Researcher: The target is a nuclease from Chromatiaceae, an SNase domain-containing protein. Its site combines a strand-and-loop surface rich in basic residues with a largely hydrophobic stretch near the N-terminus.

Target sequence: MTTTHRPREGKRPSLATLAVTLLLTWGWATASAGSPDTKTRHCRALKVLDGDSVVLSCSGKRIEVRLHCIDAPEKDQRPWANRSRSHLRRILPDRILMAPIEHDRFGRVVADLYSDTSKRQFINLEQVASGNAAVYRRYCSDPQFQRAERRAREAGRGIWSTPGLHQTPWRFRHNNRRGARSNAQ

Starting minibinder, 93 residues: MDDDITFDLVEPYADLDDDDGDGFYVVRAIFRSDDGEYEFAAHMFFDLGSDPPTLTVNIYGDDEDDLERYLPRILRAIQRYARRILRRIRRRR

Structure prediction before any mutation:
Amino acid sequence: MTTTHRPREGKRPSLATLAVTLLLTWGWATASAGSPDTKTRHCRALKVLDGDSVVLSCSGKRIEVRLHCIDAPEKDQRPWANRSRSHLRRILPDRILMAPIEHDRFGRVVADLYSDTSKRQFINLEQVASGNAAVYRRYCSDPQFQRAERRAREAGRGIWSTPGLHQTPWRFRHNNRRGARSNAQ
Amino acid sequence: MDDDITFDLVEPYADLDDDDGDGFYVVRAIFRSDDGEYEFAAHMFFDLGSDPPTLTVNIYGDDEDDLERYLPRILRAIQRYARRILRRIRRRR
Repeated sequence: MTTTHRPREGKRPSLATLAVTLLLTWGWATASAGSPDTKTRHCRALKVLDGDSVVLSCSGKRIEVRLHCIDAPEKDQRPWANRSRSHLRRILPDRILMAPIEHDRFGRVVADLYSDTSKRQFINLEQVASGNAAVYRRYCSDPQFQRAERRAREAGRGIWSTPGLHQTPWRFRHNNRRGARSNAQ
Repeated sequence: MDDDITFDLVEPYADLDDDDGDGFYVVRAIFRSDDGEYEFAAHMFFDLGSDPPTLTVNIYGDDEDDLERYLPRILRAIQRYARRILRRIRRRR
């Protein structure tokens, strides 16, 4: 039932991309409409947002990607957040194979990211192996991630060098949500 | 085309920290029509470090015909929110 994500194209190719000019005082804006892509894509890296989120350009469309299986320290969890983000910036290659897993209702894509080279370096897994992210077990059943996390923990890498909520960012988010209601925007 | 339909911002998400100093911001929001019958998500990419500055917006809605029907009002709602975001960015500087 979930296979018909492509719009019925009949005579409406404009659903893939609508370019419109928005009046910014000194700039141009474009808008695109359509369904999120469900196939593996060749993309270019544009920006690392944090230790588990990036912006890619895939066929000219900007896409925010959440790395599947992993959960990096939240921005307020210093210095762990900065280290995690910096590591991802160092290992994220310019050319990416993006394999989408799912889309959230805001258009963010949850995906596996690989280097677009013969090595197929698995970027999500590297964040865990280096101790720069925890495995998000609620959404991850792939045993290679748990093995990578265990090795990072045993070696005291990154977030595993010192106990704390930075090792369980989901718990930190729950605590923060209860103490800072208005900042959820 | 339904006249007078407007879109309210109902689920904004914006991280306006610029740790890299490159003026690049990602903003997401859900908008809902005042009659509650249509929603769309806007996924917005501000590149204020480019010359000229740019805004790229992806729009996700359930019904493609409704998206085209309401497009002028959708774009107006997005533009209002984008201006608000730009003001917030300037104030943090």

Modeller: All structures and binding effects here are computed from modelled interfaces, not measured.

Researcher: Would Glu11Gln + Asp19Leu + Val57Ile leave the binder binding any differently from the start?

Modeller: Yes, more weakly, by prediction. Gln11 loses the salt bridge to target Arg105, while Leu19 rests against target Arg85. Position 57 switches backbone partners, from target Thr30 and Ser32 to Val20. Removing two acids beside a basic surface may be the cost.

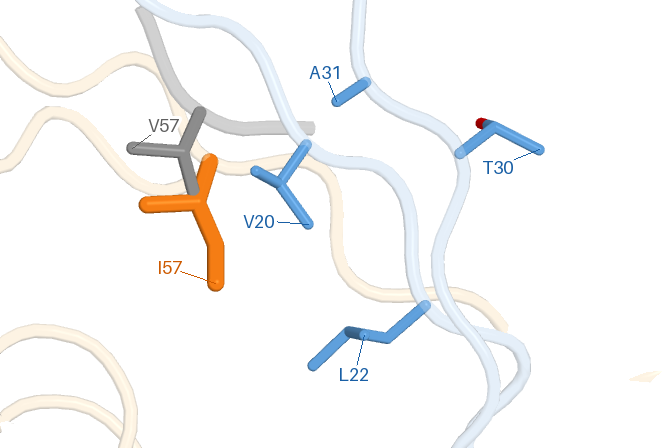
Val57Ile near target Val20, Leu22, Thr30 and Ala31, with the old side chain gray, the new one orange and target residues blue. These views use one predicted model apiece and draw its polar contacts as dashes; some don't hold up in repeat predictions, and the text doesn't count them.

Researcher: Is the Tyr13Asp + Phe24Leu + Tyr60Gln variant a poorer binder than the start?

Modeller: No, it is predicted to be better, and becomes the incumbent, the design we build on. The pose shifts, and Asp13 gains contact with target Phe106. Binder Leu24 keeps target Lys47 but loses Val55. Gln60 trades target Pro36 and Gly107 for Leu15 and a hydrogen bond to the Asp104 backbone. No single mutation can be credited.

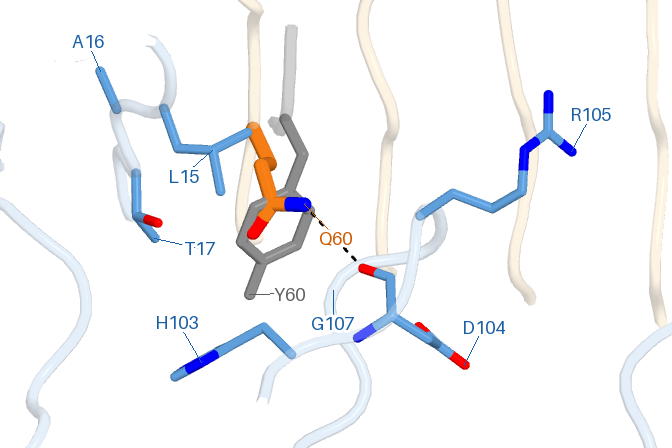
Tyr60Gln with target Leu15, Asp104 and Gly107.

Researcher: Tell me whether Asp15Ile + Ile59Arg affects binding.

Modeller: It seems to: predicted binding weakens greatly. Ile15 touches target Leu49 but cannot keep the salt bridge to Lys75. In a shifted pose, Arg59 lies against target Trp26, and the backbone pairing with target Leu18 is gone.

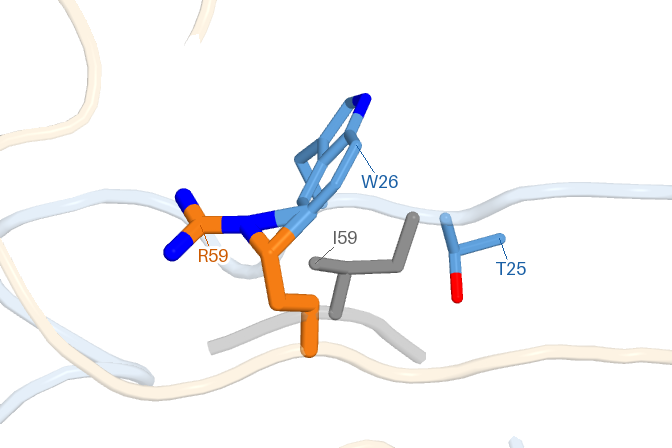
Ile59Arg near target Thr25 and Trp26, with the old binder laid onto the new pose.

Researcher: How would you characterise the impact of Asp65Glu + Leu86Val on the bound state?

Modeller: It is destabilised in the model. Glu65 keeps the charge but loses the salt bridge to target Arg12, and the shorter Val86 hardly reaches target Leu24. Side-chain length may matter at either helix position.

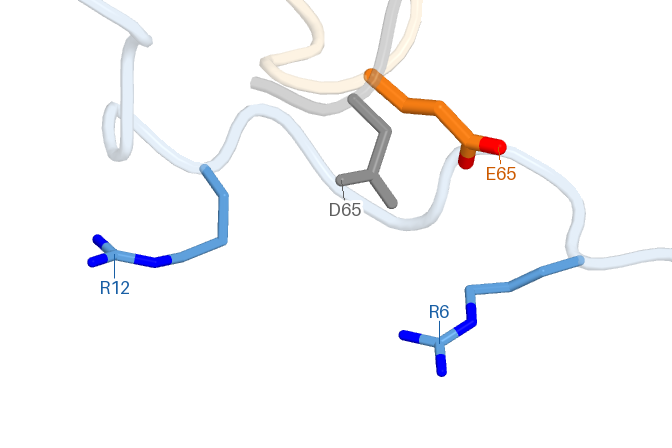
Asp65Glu with target Arg6 and Arg12.

Researcher: Is Arg28Asp + Ala41Glu likely to strengthen binding?

Modeller: No, it is expected to weaken it greatly. Arg28 paired with target Glu64 and, like Ala41, lay against target Phe106. No reliable pose emerges, so repulsion from Glu64 and crowding at Phe106 are only possibilities.

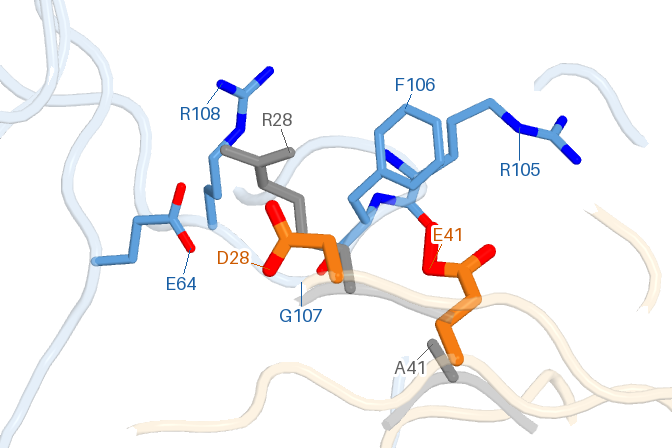
Arg28Asp + Ala41Glu with target Glu64, Phe106 and Arg108.

Researcher: Would Asp17Leu + Asp47Ile bind any differently from the incumbent?

Modeller: Yes, far more weakly, the model predicts. Leu17 swaps a salt bridge with target Lys75 for contact with Leu49. Ile47 still touches target Arg62 but cannot pair with its charge. Hydrophobic contact seems a poor substitute here.

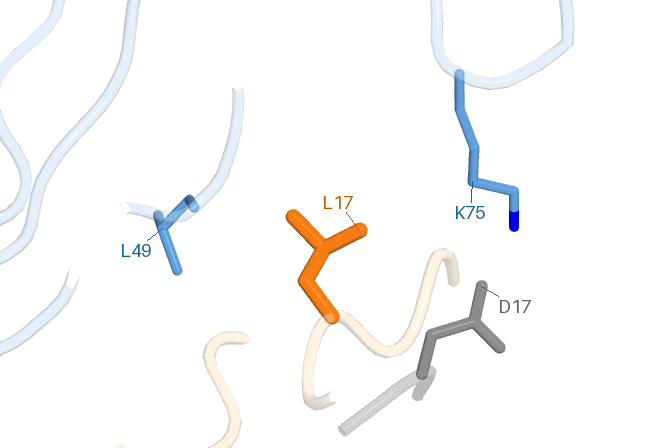
Asp17Leu near target Leu49 and Lys75, with the old binder laid onto the new pose.

Researcher: Is Phe45Ile + Leu48Phe a poorer binder than the incumbent?

Modeller: Yes, a much poorer one by prediction. Ile45 retains target Arg62, Ile63 and Glu64 but misses Val55, and binder Asn58 loses its hydrogen bond to the Arg62 backbone. Phe48 gains packing against target Leu24, apparently too little to compensate.

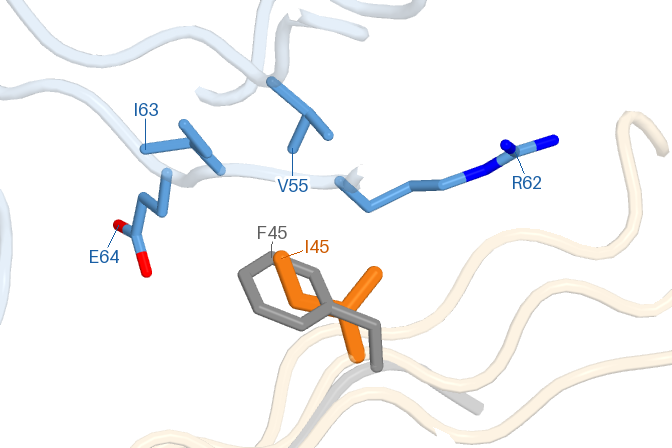
Phe45Ile with target Val55, Arg62, Ile63 and Glu64.

Researcher: Tell me whether Pro12Ala + Phe46Tyr affects binding.

Modeller: It seems to: modelled binding improves, and both mutations are kept. Neither position steadily touches the target before or after, so direct contacts don't explain it. Elsewhere, binder Glu11 replaces Asp13 against target Phe106, and binder Asp63 pairs with target Lys11. Removing a proline might let the first strand settle better.

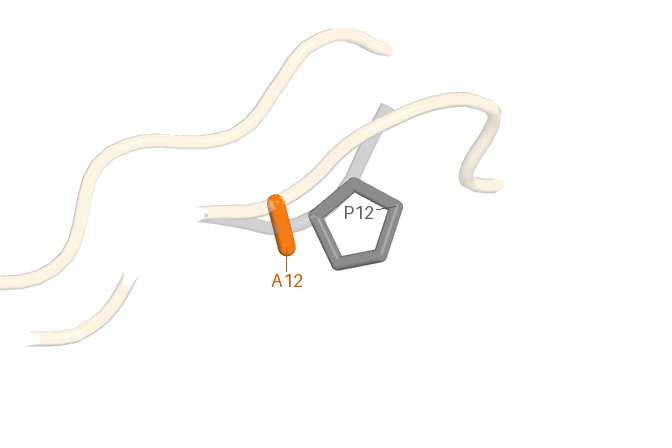
Pro12Ala, with no target residue close enough to draw.

Researcher: What is the impact of Ala12Pro + Tyr46Phe + Gln60Tyr on the bound state?

Modeller: It is predicted to be strongly destabilised. Positions 12 and 46 still make no steady contact, but binder Asp63 loses target Lys11. Tyr60 hydrogen-bonds to the target backbone at Gly107 instead of Asp104. Since the previous gain is also undone, tyrosine cannot be singled out.

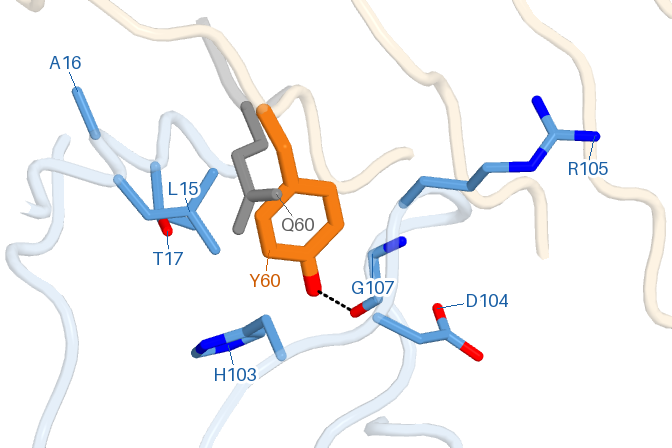
Gln60Tyr with target Thr17, Asp104 and Gly107.

Researcher: Is His43Arg + Ile59Leu + Leu75Arg likely to strengthen binding?

Modeller: No, computed binding is far weaker. Arg43 abandons histidine's hydrogen bond to target Glu64 for the backbone of Phe106 and Gly107. The pose shifts, Leu59 loses backbone pairing with target Leu18, and Arg75 leaves target Val20 and Trp28, bringing a charge against hydrophobic Leu22.

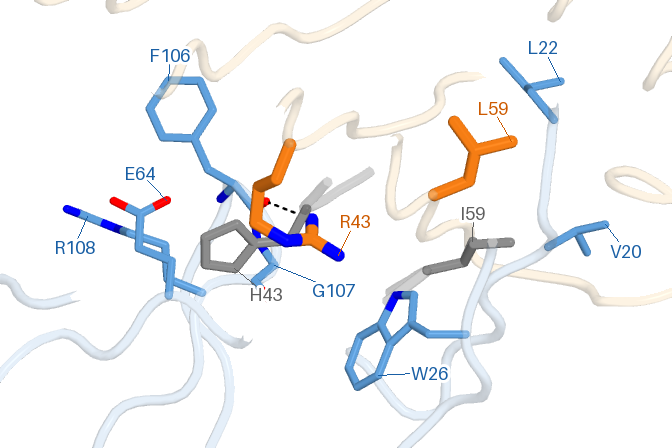
His43Arg + Ile59Leu with target Val20, Leu22, Glu64 and Arg108.

Researcher: Would His43Arg + Asp62Ser change how the binder binds?

Modeller: Yes, it is predicted to bind much more weakly. Arg43 again loses target Glu64 and sits against target Arg108, where like charges may repel. Ser62 also loses the backbone pairing with target Ser14, so either mutation could be responsible.

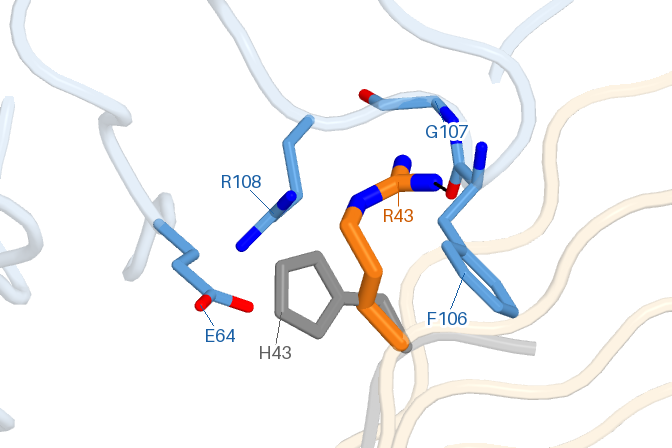
His43Arg with target Glu64, Phe106, Gly107 and Arg108.

Researcher: Is Arg28Met + Asn58Ile a poorer binder than the incumbent?

Modeller: Yes, far poorer in the model, with no trustworthy pose. Methionine cannot reproduce arginine's salt bridge to target Glu64, nor can isoleucine's side chain hydrogen-bond to the target Arg62 backbone. These polar links may help position the binder.

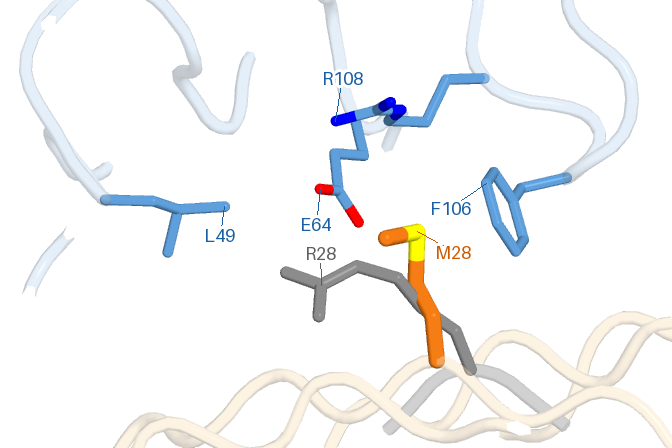
Arg28Met with target Leu49, Glu64, Phe106 and Arg108.

Researcher: Tell me whether Ser50Ala + Gln60Tyr + Glu64Pro affects binding.

Modeller: It doesn't appear to: predicted binding is about the same, so the incumbent stays. In a shifted pose, Tyr60 loses target Asp104 and meets Thr25, Trp28 and Gly107. Binder position 64 exchanges target Ser14 and Ala16 for Trp26, while position 50 stays out of contact. New backbone pairings along the binder's fourth strand may offset those lost.

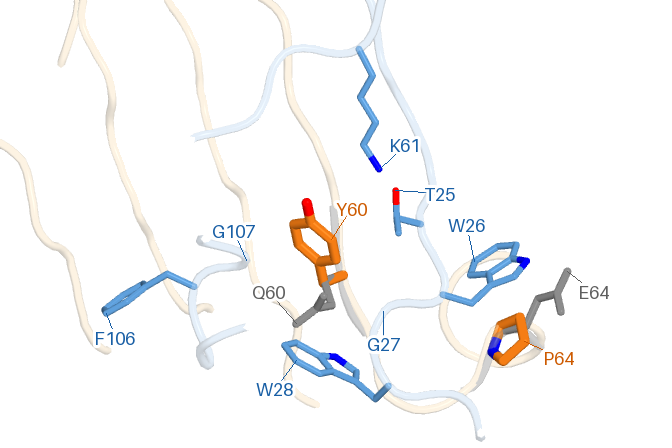
Gln60Tyr + Glu64Pro near target Thr25, Trp26 and Trp28, with the old binder laid onto the new pose.

Researcher: How would you characterise the impact of Leu24Phe + His43Ile?

Modeller: The modelled bound state is stabilised, making this the incumbent. The restored Phe24 regains target Val55, and binder Asp20 again pairs with target Lys47. Ile43 gives up the hydrogen bond to target Glu64 and fits against Phe106, Gly107 and Arg108. Better nonpolar packing at either position could explain the gain.

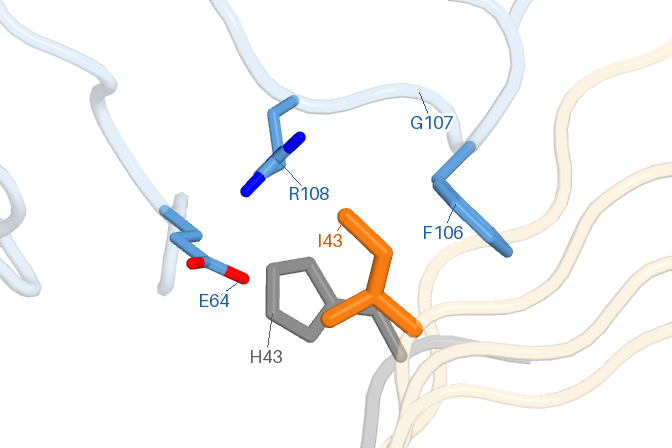
His43Ile with target Glu64, Phe106, Gly107 and Arg108.

Researcher: Is Tyr38His + Gln60Phe + Gln79Arg likely to strengthen binding?

Modeller: No, it is predicted to be neutral, and is not kept. His38 loses target Arg8, and position 79 makes no steady contact either way. Phe60 loses the hydrogen bond to target Asp104 but adds contact with Thr17, suggesting that bond is dispensable.

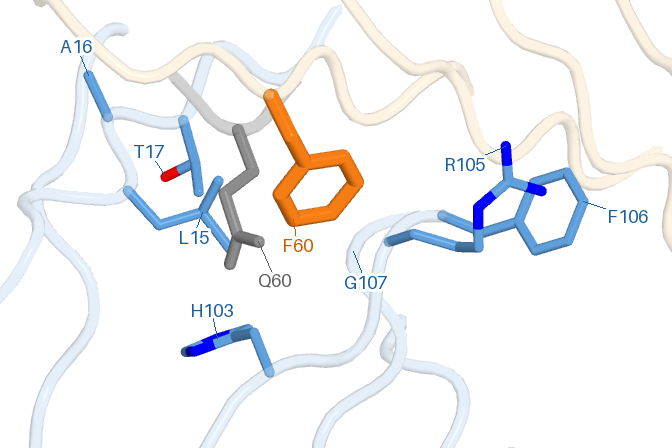
Gln60Phe with target Leu15, Thr17 and Gly107.

Researcher: Would Phe45Trp + Arg90Met bind any differently from the incumbent?

Modeller: Yes, more weakly, by prediction. Trp45 touches the same target residues as phenylalanine, and position 90 has no steady partner before or after, so their contacts explain little. Binder Gln60 moves its hydrogen bond from target Asp104 to Thr17; perhaps the larger ring disturbs the fit.

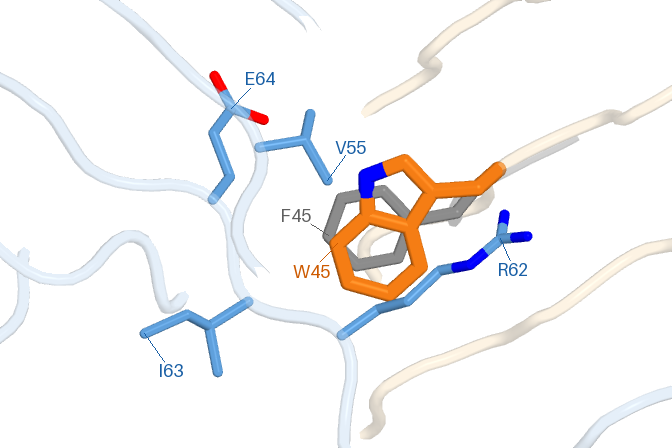
Phe45Trp with target Val55, Arg62, Ile63 and Glu64.

Researcher: Is Ile30Val + Ile43Arg a poorer binder than the incumbent?

Modeller: Yes, it is predicted to be far poorer. Arg43 gains a salt bridge to target Glu64 but puts its charge near target Arg108. The shorter Val30 loses target Arg105, as does binder Glu11. A new salt bridge need not repay the disruption around it.

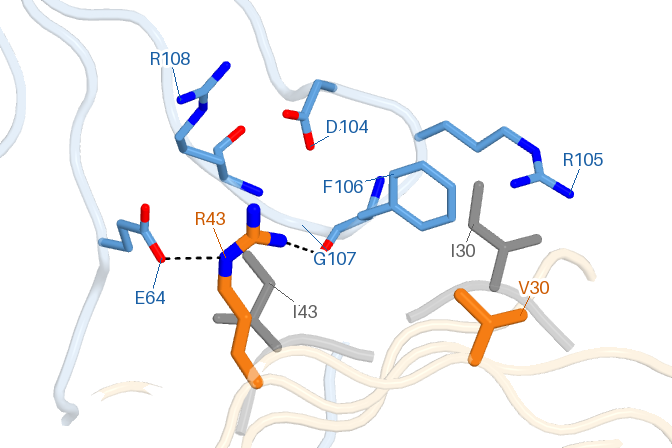
Ile30Val + Ile43Arg with target Glu64, Arg105, Phe106 and Arg108.

Researcher: Which design is best overall?

Modeller: The one carrying Pro12Ala + Tyr13Asp + His43Ile + Phe46Tyr + Tyr60Gln, with Phe24 restored. It is predicted to bind far better than the start, with a confidently modelled interface.

Final sequence: MDDDITFDLVEADADLDDDDGDGFYVVRAIFRSDDGEYEFAAIMFYDLGSDPPTLTVNIQGDDEDDLERYLPRILRAIQRYARRILRRIRRRR

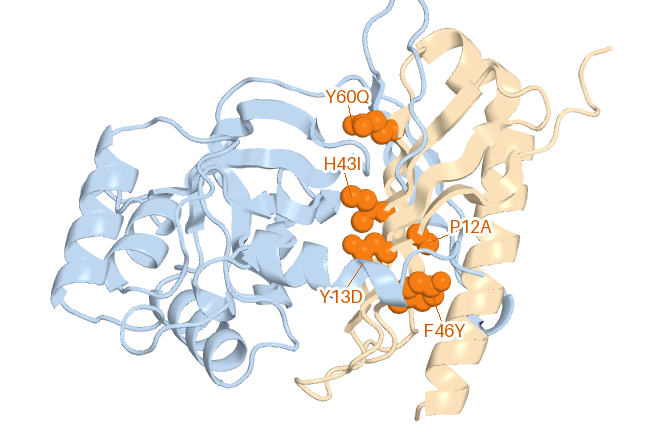
The final complex, with the target pale blue, the binder pale orange and side chains that differ from the start as orange spheres.

Researcher: What does this target want from a binder?

Modeller: The predictions favor a sheet with a hydrophobic centre and an acidic rim. Binder Phe24 and Phe45 cover target Val55, while binder Ile30, Ala41 and Ile43 gather around target Phe106. Binder Arg28 supplies a positive partner for target Glu64. At the rim, binder Glu11 pairs with target Arg105, Asp15 with target Lys75, Asp20 and Asp22 with target Lys47, and Asp47 with target Arg62.

Binder Asn58 and Gln60 hydrogen-bond to the target backbone, though position 60 can tolerate an aromatic ring. Nonpolar Leu55, Ile59 and Leu75 on the binder hold the target's hydrophobic stretch.

The predictions disfavor replacing rim acids with hydrophobic residues, removing Arg28, resizing Phe45, or placing arginine at 43, 59 or 75. Because the mutations always come in groups, each of these preferences is an inference.